The target is the NinG protein of bacteriophage lambda.

Its sequence, possibly a single domain: MSTNKLKSRLDTVFAMFVRLRDALPGGAFKCISCGRLLPFEQSDCGHYINRQHMATRFNEKNCNAQCRKCNRFDEGNIQGYRRGLIAKYGEPTVLMLEAMKNQINKISDFEYRAMIDYYRKEVKRLKKEKLIR

The starting nanobody, numbered sequentially along the chain: QVQLVESGGGSVQPGESLRLSCQASGRLSDIFLVAWYRQAPGKQRELVARIFDDGDTAYGDSAWGRFTISRDNTRNTVYLQMTSLNVEDTAVYYCNGLGDTPDPDLRVEEYWGRGTQVTVSS

Here is the predicted structure of the unmutated complex.
Amino acid sequence: MSTNKLKSRLDTVFAMFVRLRDALPGGAFKCISCGRLLPFEQSDCGHYINRQHMATRFNEKNCNAQCRKCNRFDEGNIQGYRRGLIAKYGEPTVLMLEAMKNQINKISDFEYRAMIDYYRKEVKRLKKEKLIR
Amino acid sequence: QVQLVESGGGSVQPGESLRLSCQASGRLSDIFLVAWYRQAPGKQRELVARIFDDGDTAYGDSAWGRFTISRDNTRNTVYLQMTSLNVEDTAVYYCNGLGDTPDPDLRVEEYWGRGTQVTVSS
Repeated sequence: MSTNKLKSRLDTVFAMFVRLRDALPGGAFKCISCGRLLPFEQSDCGHYINRQHMATRFNEKNCNAQCRKCNRFDEGNIQGYRRGLIAKYGEPTVLMLEAMKNQINKISDFEYRAMIDYYRKEVKRLKKEKLIR
Repeated sequence: QVQLVESGGGSVQPGESLRLSCQASGRLSDIFLVAWYRQAPGKQRELVARIFDDGDTAYGDSAWGRFTISRDNTRNTVYLQMTSLNVEDTAVYYCNGLGDTPDPDLRVEEYWGRGTQVTVSS
């Protein structure tokens, strides 16, 4: 299996993990950037630092549940996202993410496989816990 | 600020039915999600069923095929119709609501009723 296929598979399972992590019991979520309460099915995995930056692409604090309007139509609503991250994790975390974005991060095939396996297990657990199909 | 008040609990024999009611002090249509939880002595609280403001429903494994959640906006009430009750359904049943007000600090407006006792015994 190629490294690009492993990366794509991790993208998929990590996005689902982020959405489930941020979901409330019963299948609602709050958008990180606008604060609206919406059904889980309307969530995206939004990246604060753009996903092209590998140093933060799979960082759990850089990725949060975000509504389609903010993520797809409001250019990520970056001002709202930063405010939401400060509320959730504090400003020092946000500054750390901003400082990381130009760092080089090469993930080995072994690391990709380990992460895929880990997040698959977390996705299964969270779906059962929160009553999300 | 919304208050949730449960009613309809009581003692029944196995196989019987009960209907629980959760009445909201404000407009029910302003509550995004209403859920029923239950907690038996010595057990963790579990999510039984929930209903969104658009009527979409979901059920936990313990409620499957036996319980029906519904809403009546004109009476500001959410119901849990419980059928084929058994001893394992004995618990305090709680109504929970999530408010729909956006909050840039990501706080969730959450309302809890004080619960209603359901006892199933022969």

Every structure and every effect on binding here is a computational judgment from a predicted complex, not a measurement.

We begin with F32L, R50Q and Y59I, and predicted binding is much weaker. In the starting nanobody, Phe32 of CDR1 rests against the target's Ala28, Leu37, Leu38 and Pro39. In CDR2, Arg50 hydrogen-bonds to the backbone of target Gly26, while Tyr59 only grazes target Leu131. The variant has no reliable placement, and we cannot separate the three mutations.

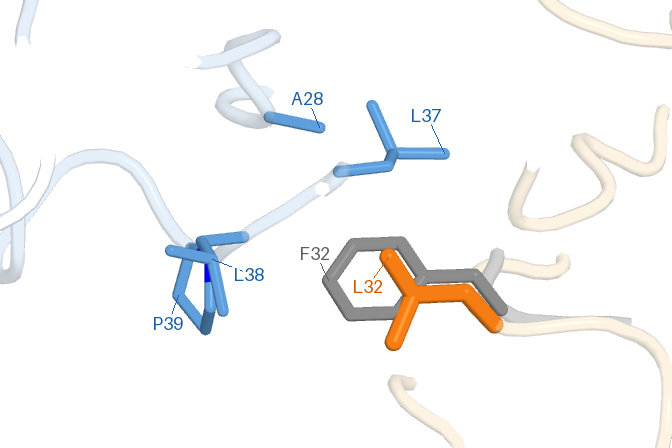
F32L beside target Ala28, Leu37, Leu38 and Pro39, with the old side chain gray, the new one orange and the target blue. Each close-up shows one of several predicted models, with close polar atoms joined by dashes; the text follows the consensus of the predictions, so the two can differ.

Next, F32I comes with G99T and P104T in CDR3, and the modelled interface deteriorates sharply. Of the phenylalanine's target partners, isoleucine keeps only Leu37, perhaps because it cannot span the patch. Both threonines lose the faint contacts of their predecessors. New contacts from binder Phe52 to target Leu38 and binder Asp105 to target Lys30 do not compensate.

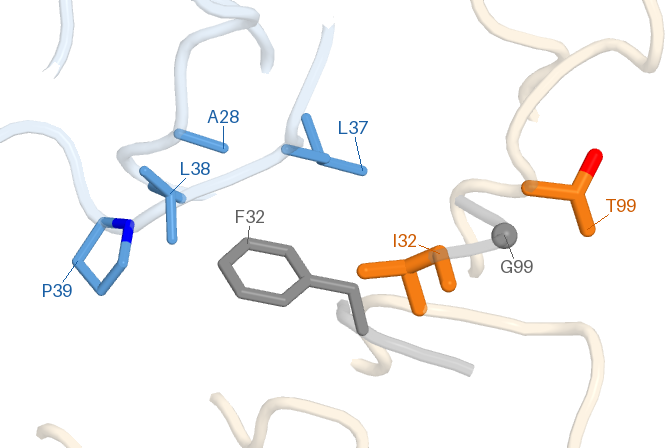
F32I and G99T with target Ala28, Leu37, Leu38 and Pro39.

The CDR3 combination L98W, D100Y and P102Q is strongly disfavored by the calculation. Binder Leu98 was lying against target Leu24, Asp100 was brushing target Leu37, and Pro102 had no steady partner. Two bulky rings may crowd the loop, but without a dependable model that is a guess.

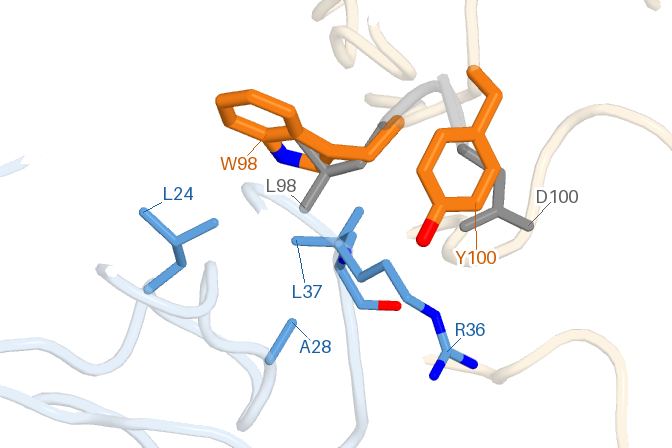
D100Y and L98W overlaid on the earlier pose, with target Leu24, Ala28, Arg36 and Leu37.

With R107K alone, in CDR3, predicted affinity increases. The arginine's backbone was hydrogen-bonded to target Lys30, whereas the lysine has no steady contact. Elsewhere, binder Pro104 now meets target Arg83, so the benefit may come from the loop settling differently. This becomes the working design.

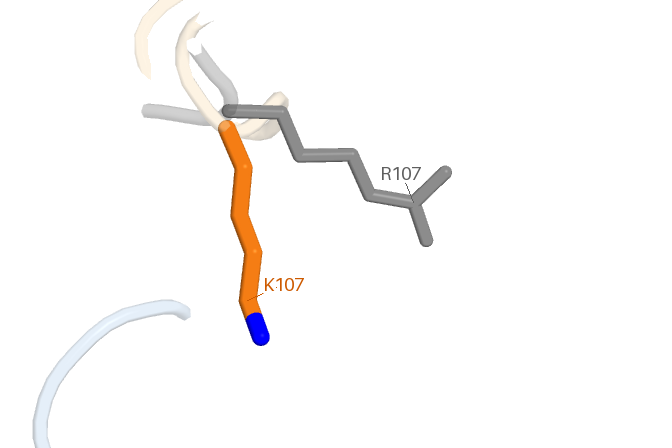
R107K, with no target residue near enough to draw.

Adding F32Y, R50V and D103E gives a variant far inferior by the score, with no trustworthy pose. The mutations alter the binder's Phe32 patch, remove the Arg50 side chain that bonds to target Gly26, and lengthen Asp103. That CDR3 aspartate was making a salt bridge with target Arg83 and backbone hydrogen bonds to target Lys30 and Cys34. Any of these changes could matter.

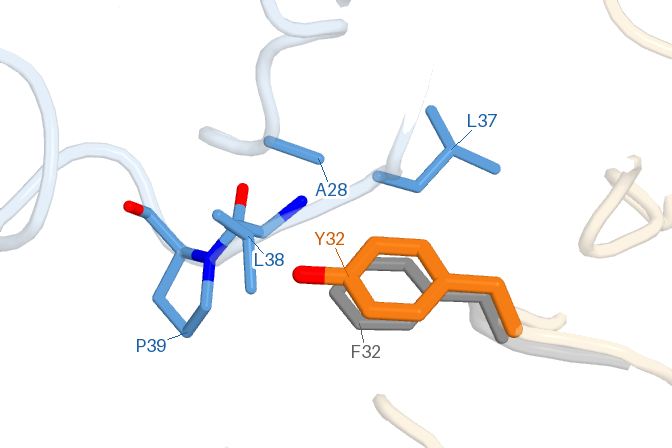
F32Y with target Ala28, Leu37, Leu38 and Pro39.

K107S by itself makes predicted binding much weaker, and the nanobody no longer docks convincingly. Since the lysine had no steady partner on the target, the contacts do not explain this.

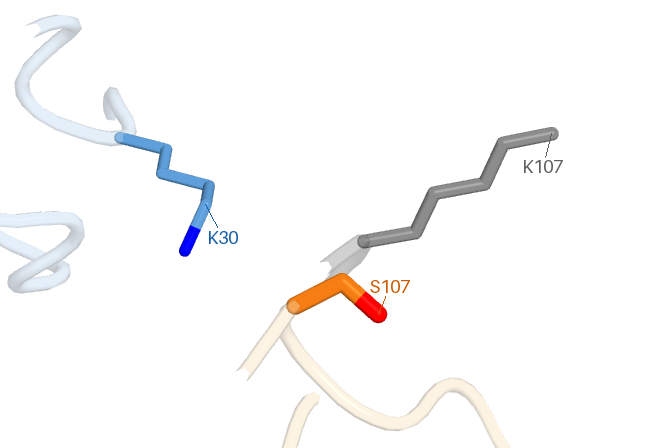
K107S superimposed on the earlier pose, with target Lys30.

Now we take F52Y, T101S and D105E, and predicted affinity decreases steeply. Binder Phe52, in CDR2, was touching target Pro39. In CDR3, the backbone of Thr101 was bonded to target Lys30, and Asp105 formed a salt bridge with target Arg83. Each substitution is chemically conservative, yet together they leave the pose unresolved.

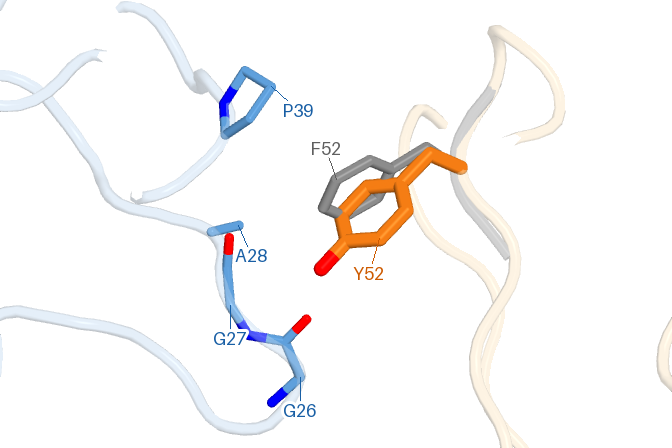
F52Y placed on the earlier pose, with target Gly26, Gly27, Ala28 and Pro39.

The CDR3 mutation L106I is disfavored by the calculation. Its own backbone bond to target Lys30 survives, but binder Thr101 loses its bond to that lysine, and binder Phe32 loses target Pro39. Branching closer to the backbone may nudge the loop and disturb its neighbors.

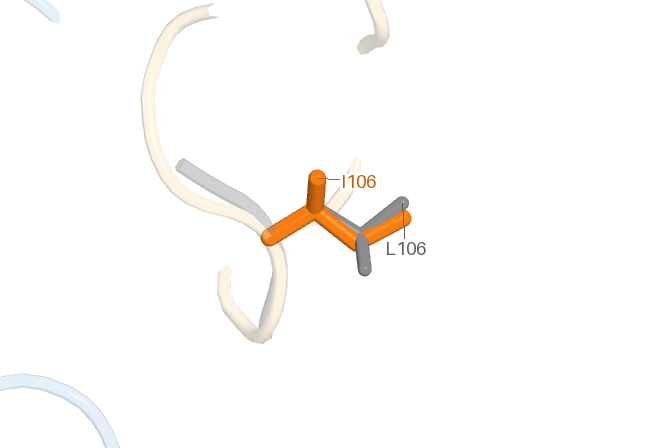
L106I, with no target residue within drawing distance.

When F32Y is made alone, the modelled interface deteriorates severely. The binder's ring had covered target Ala28, Leu37, Leu38 and Pro39, and now no pose is credible. Tyrosine adds only a hydroxyl, so we can infer that this nonpolar patch lacks either room or a partner for it.

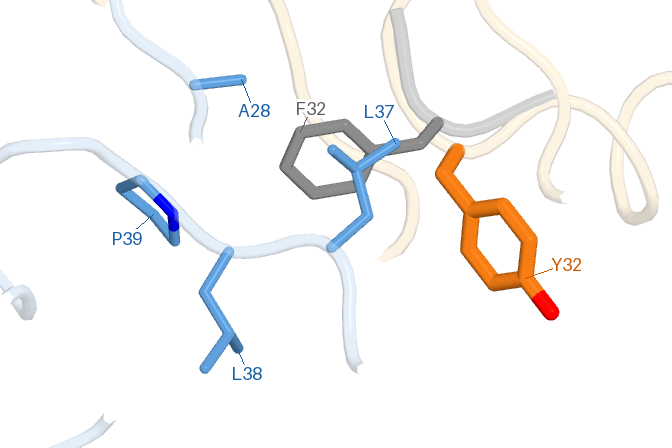
F32Y with the target's Ala28, Leu37, Leu38 and Pro39.

G99R, P104G and D105L together are superior by the score. Binder Arg99 skims target Leu37, much as the glycine did. Gly104 gives up the proline's contacts with target Ser33, Cys34 and Arg83, and Leu105 trades the salt bridge to Arg83 for a backbone bond to target Lys30. Meanwhile, binder Asp100 gains a salt bridge with Lys30, and binder Leu106 reaches target Lys88. Glycine's flexibility may let CDR3 rearrange, though no mutation can be credited individually. All three enter the working design.

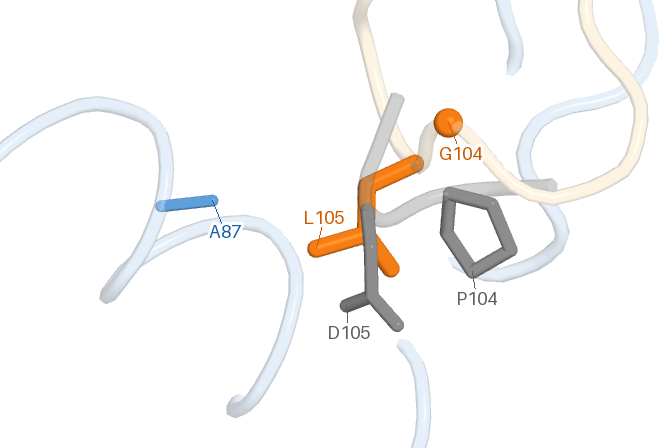
P104G and D105L near target Ala87, with the old binder laid onto the new pose.

With D100L, predicted affinity decreases greatly and the placement becomes uncertain. Binder Asp100 was pairing with target Lys30 while touching target Leu37 and hydrogen-bonding to its backbone. Leucine is similar in shape but can make neither polar interaction.

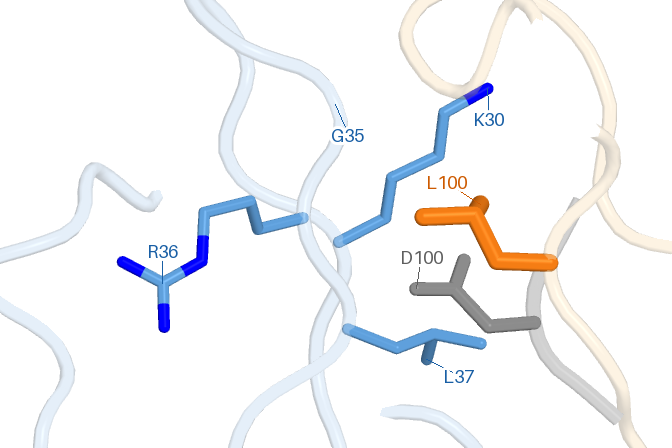
D100L with target Lys30, Gly35, Arg36 and Leu37.

At the same position, D100M is far inferior by the score, again without a reliable pose. Methionine is more flexible than leucine but equally uncharged. Both results suggest that the carboxylate facing target Lys30 is what counts.

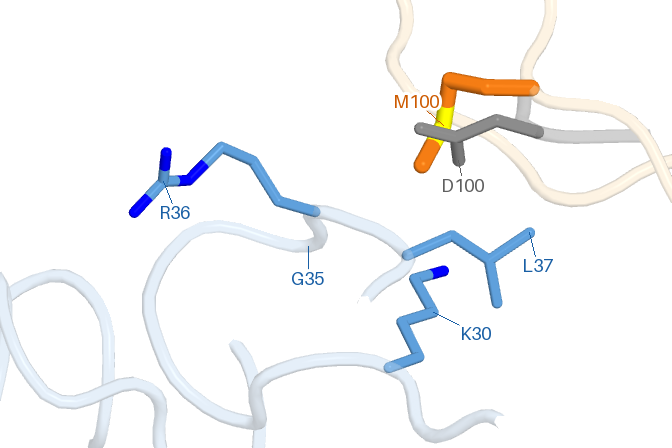
D100M with target Lys30, Gly35, Arg36 and Leu37.

For F32Y, L33Y and F52V, predicted binding is far weaker. Binder Tyr32 retains only target Leu37, and its CDR1 neighbor Tyr33 lies on target Gly26 as the leucine did. The smaller Val52 loses target Gly27 and Pro39. The binder's framework residue Leu47 also leaves target Pro25, and its Asp100 and Thr101 each lose a hydrogen bond, so the interface loosens widely.

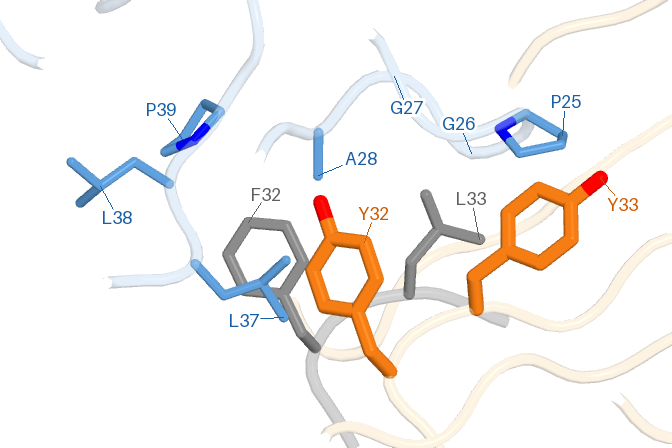
F32Y and L33Y with target Pro25, Gly26, Gly27, Ala28, Leu37, Leu38 and Pro39.

The calculation strongly disfavors F32I, A58L and K107Y. Binder Ile32 again reaches only target Leu37, and Leu58 in CDR2 loses a faint touch on target Leu131. Tyr107 keeps the backbone bond to target Lys30 that Lys107 makes in the current working design. The nanobody shifts, gaining contacts that include a salt bridge from its Arg50 to target Glu41, but pulling its Leu47 off target Pro25 and Leu131. The new contacts apparently cannot replace the lost packing.

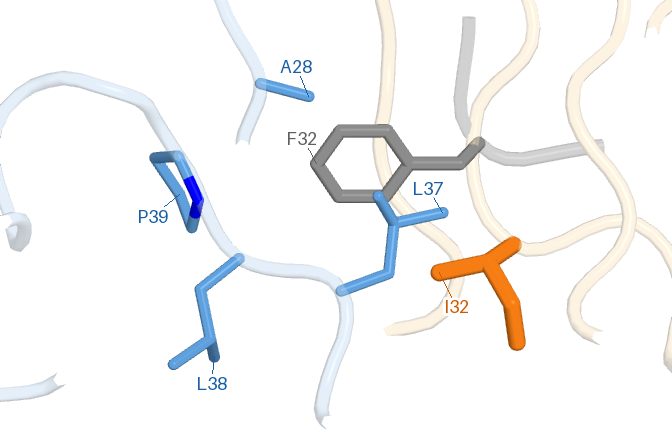
F32I with target Ala28, Leu37, Leu38 and Pro39.

Under F32Y, Y59R and D100S, the modelled interface deteriorates markedly and no pose is dependable. Binder Tyr59 had only a marginal contact with target Leu131. The likelier causes are the hydroxyl at position 32, already costly alone, and the loss of the charge that pairs with target Lys30.

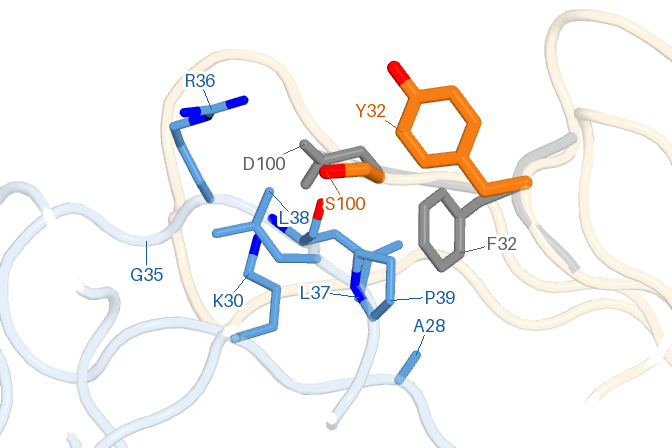
F32Y and D100S overlaid on the earlier pose, with target Ala28, Lys30, Leu37, Leu38 and Pro39.

With L33Q, T101V and K107S, predicted binding is stronger. Binder Gln33 still lies on target Gly26, and adds a hydrogen bond to the backbone of target Pro25, a plausible gain from its polar amide. Val101 loses the threonine's backbone bond to target Lys30, while Ser107 preserves its own. K107S was very costly earlier, so its effect seems to depend on the surrounding sequence. We carry all three into the working design, without knowing each one's share.

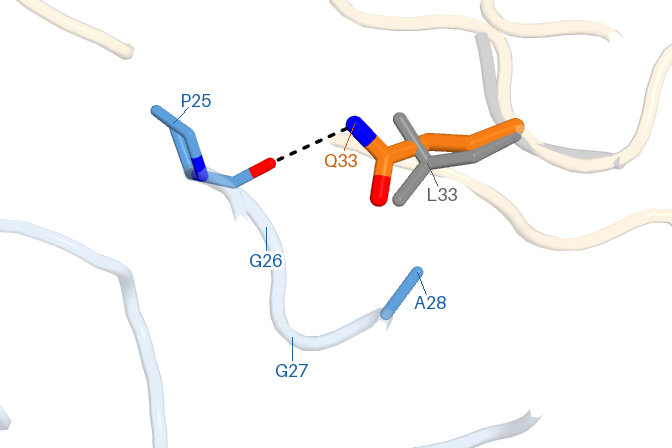
L33Q with target Pro25, Gly26, Gly27 and Ala28.

With F52Y, R99M and L105N, predicted affinity decreases substantially. Binder Tyr52 keeps target Pro39 and gains hydrogen bonds to the backbone of target Gly26 and Ala28, but no longer rests on Gly27. Met99 grazes target Leu37 as arginine did. Asn105 keeps the backbone bond to target Lys30 but loses the packing against target Arg83. Lost packing may outweigh the extra hydrogen bonds, although the contacts hardly explain so large a drop.

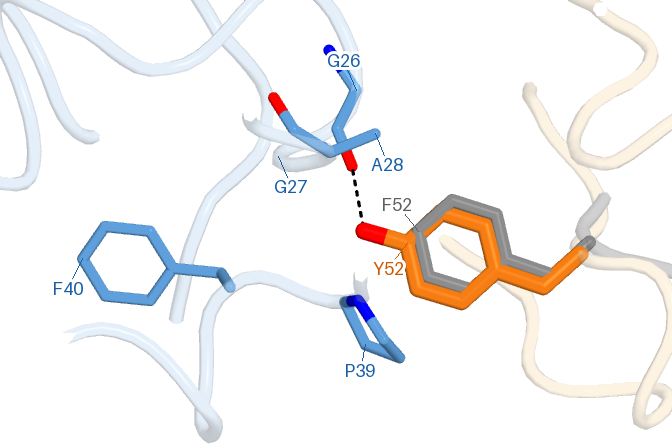
F52Y with target Gly26, Gly27, Ala28, Pro39 and Phe40.

The best design overall therefore carries L33Q, G99R, T101V, P104G, D105L and R107S. It is far superior to the start by the score, and its interface is predicted with confidence.

Its sequence is: QVQLVESGGGSVQPGESLRLSCQASGRLSDIFQVAWYRQAPGKQRELVARIFDDGDTAYGDSAWGRFTISRDNTRNTVYLQMTSLNVEDTAVYYCNGLRDVPDGLLSVEEYWGRGTQVTVSS

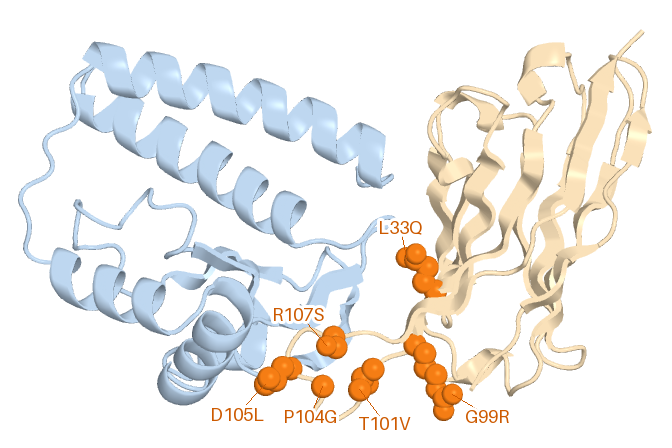
The final complex, with the target pale blue, the binder pale orange and the side chains that differ from the start as orange spheres.

So what does NinG want from a binder? The predictions most clearly favor phenylalanine at binder position 32, spread over target Ala28, Leu37, Leu38 and Pro39, and aspartate at 100, paired with target Lys30. Around the target loop from Leu24 to Gly27, the favored design uses the hydrogen-bonding side chains of Gln33 and Arg50 alongside nonpolar Leu47, Phe52 and Leu98, though none of these is tested alone. In CDR3, it offers the backbone of positions 105 and 107 to target Lys30, and sets Leu105 against target Arg83 and Leu106 against target Ile32 and Lys88.

The predictions argue against tyrosine at 32, nonpolar residues at 100 and isoleucine at 106. Smaller aliphatic residues at 32 and replacements at 50 or 52 also fare poorly, but appear only in combinations. Extra polar contacts do not guarantee stronger predicted binding, and a CDR3 mutation is best judged together with the rest of its loop.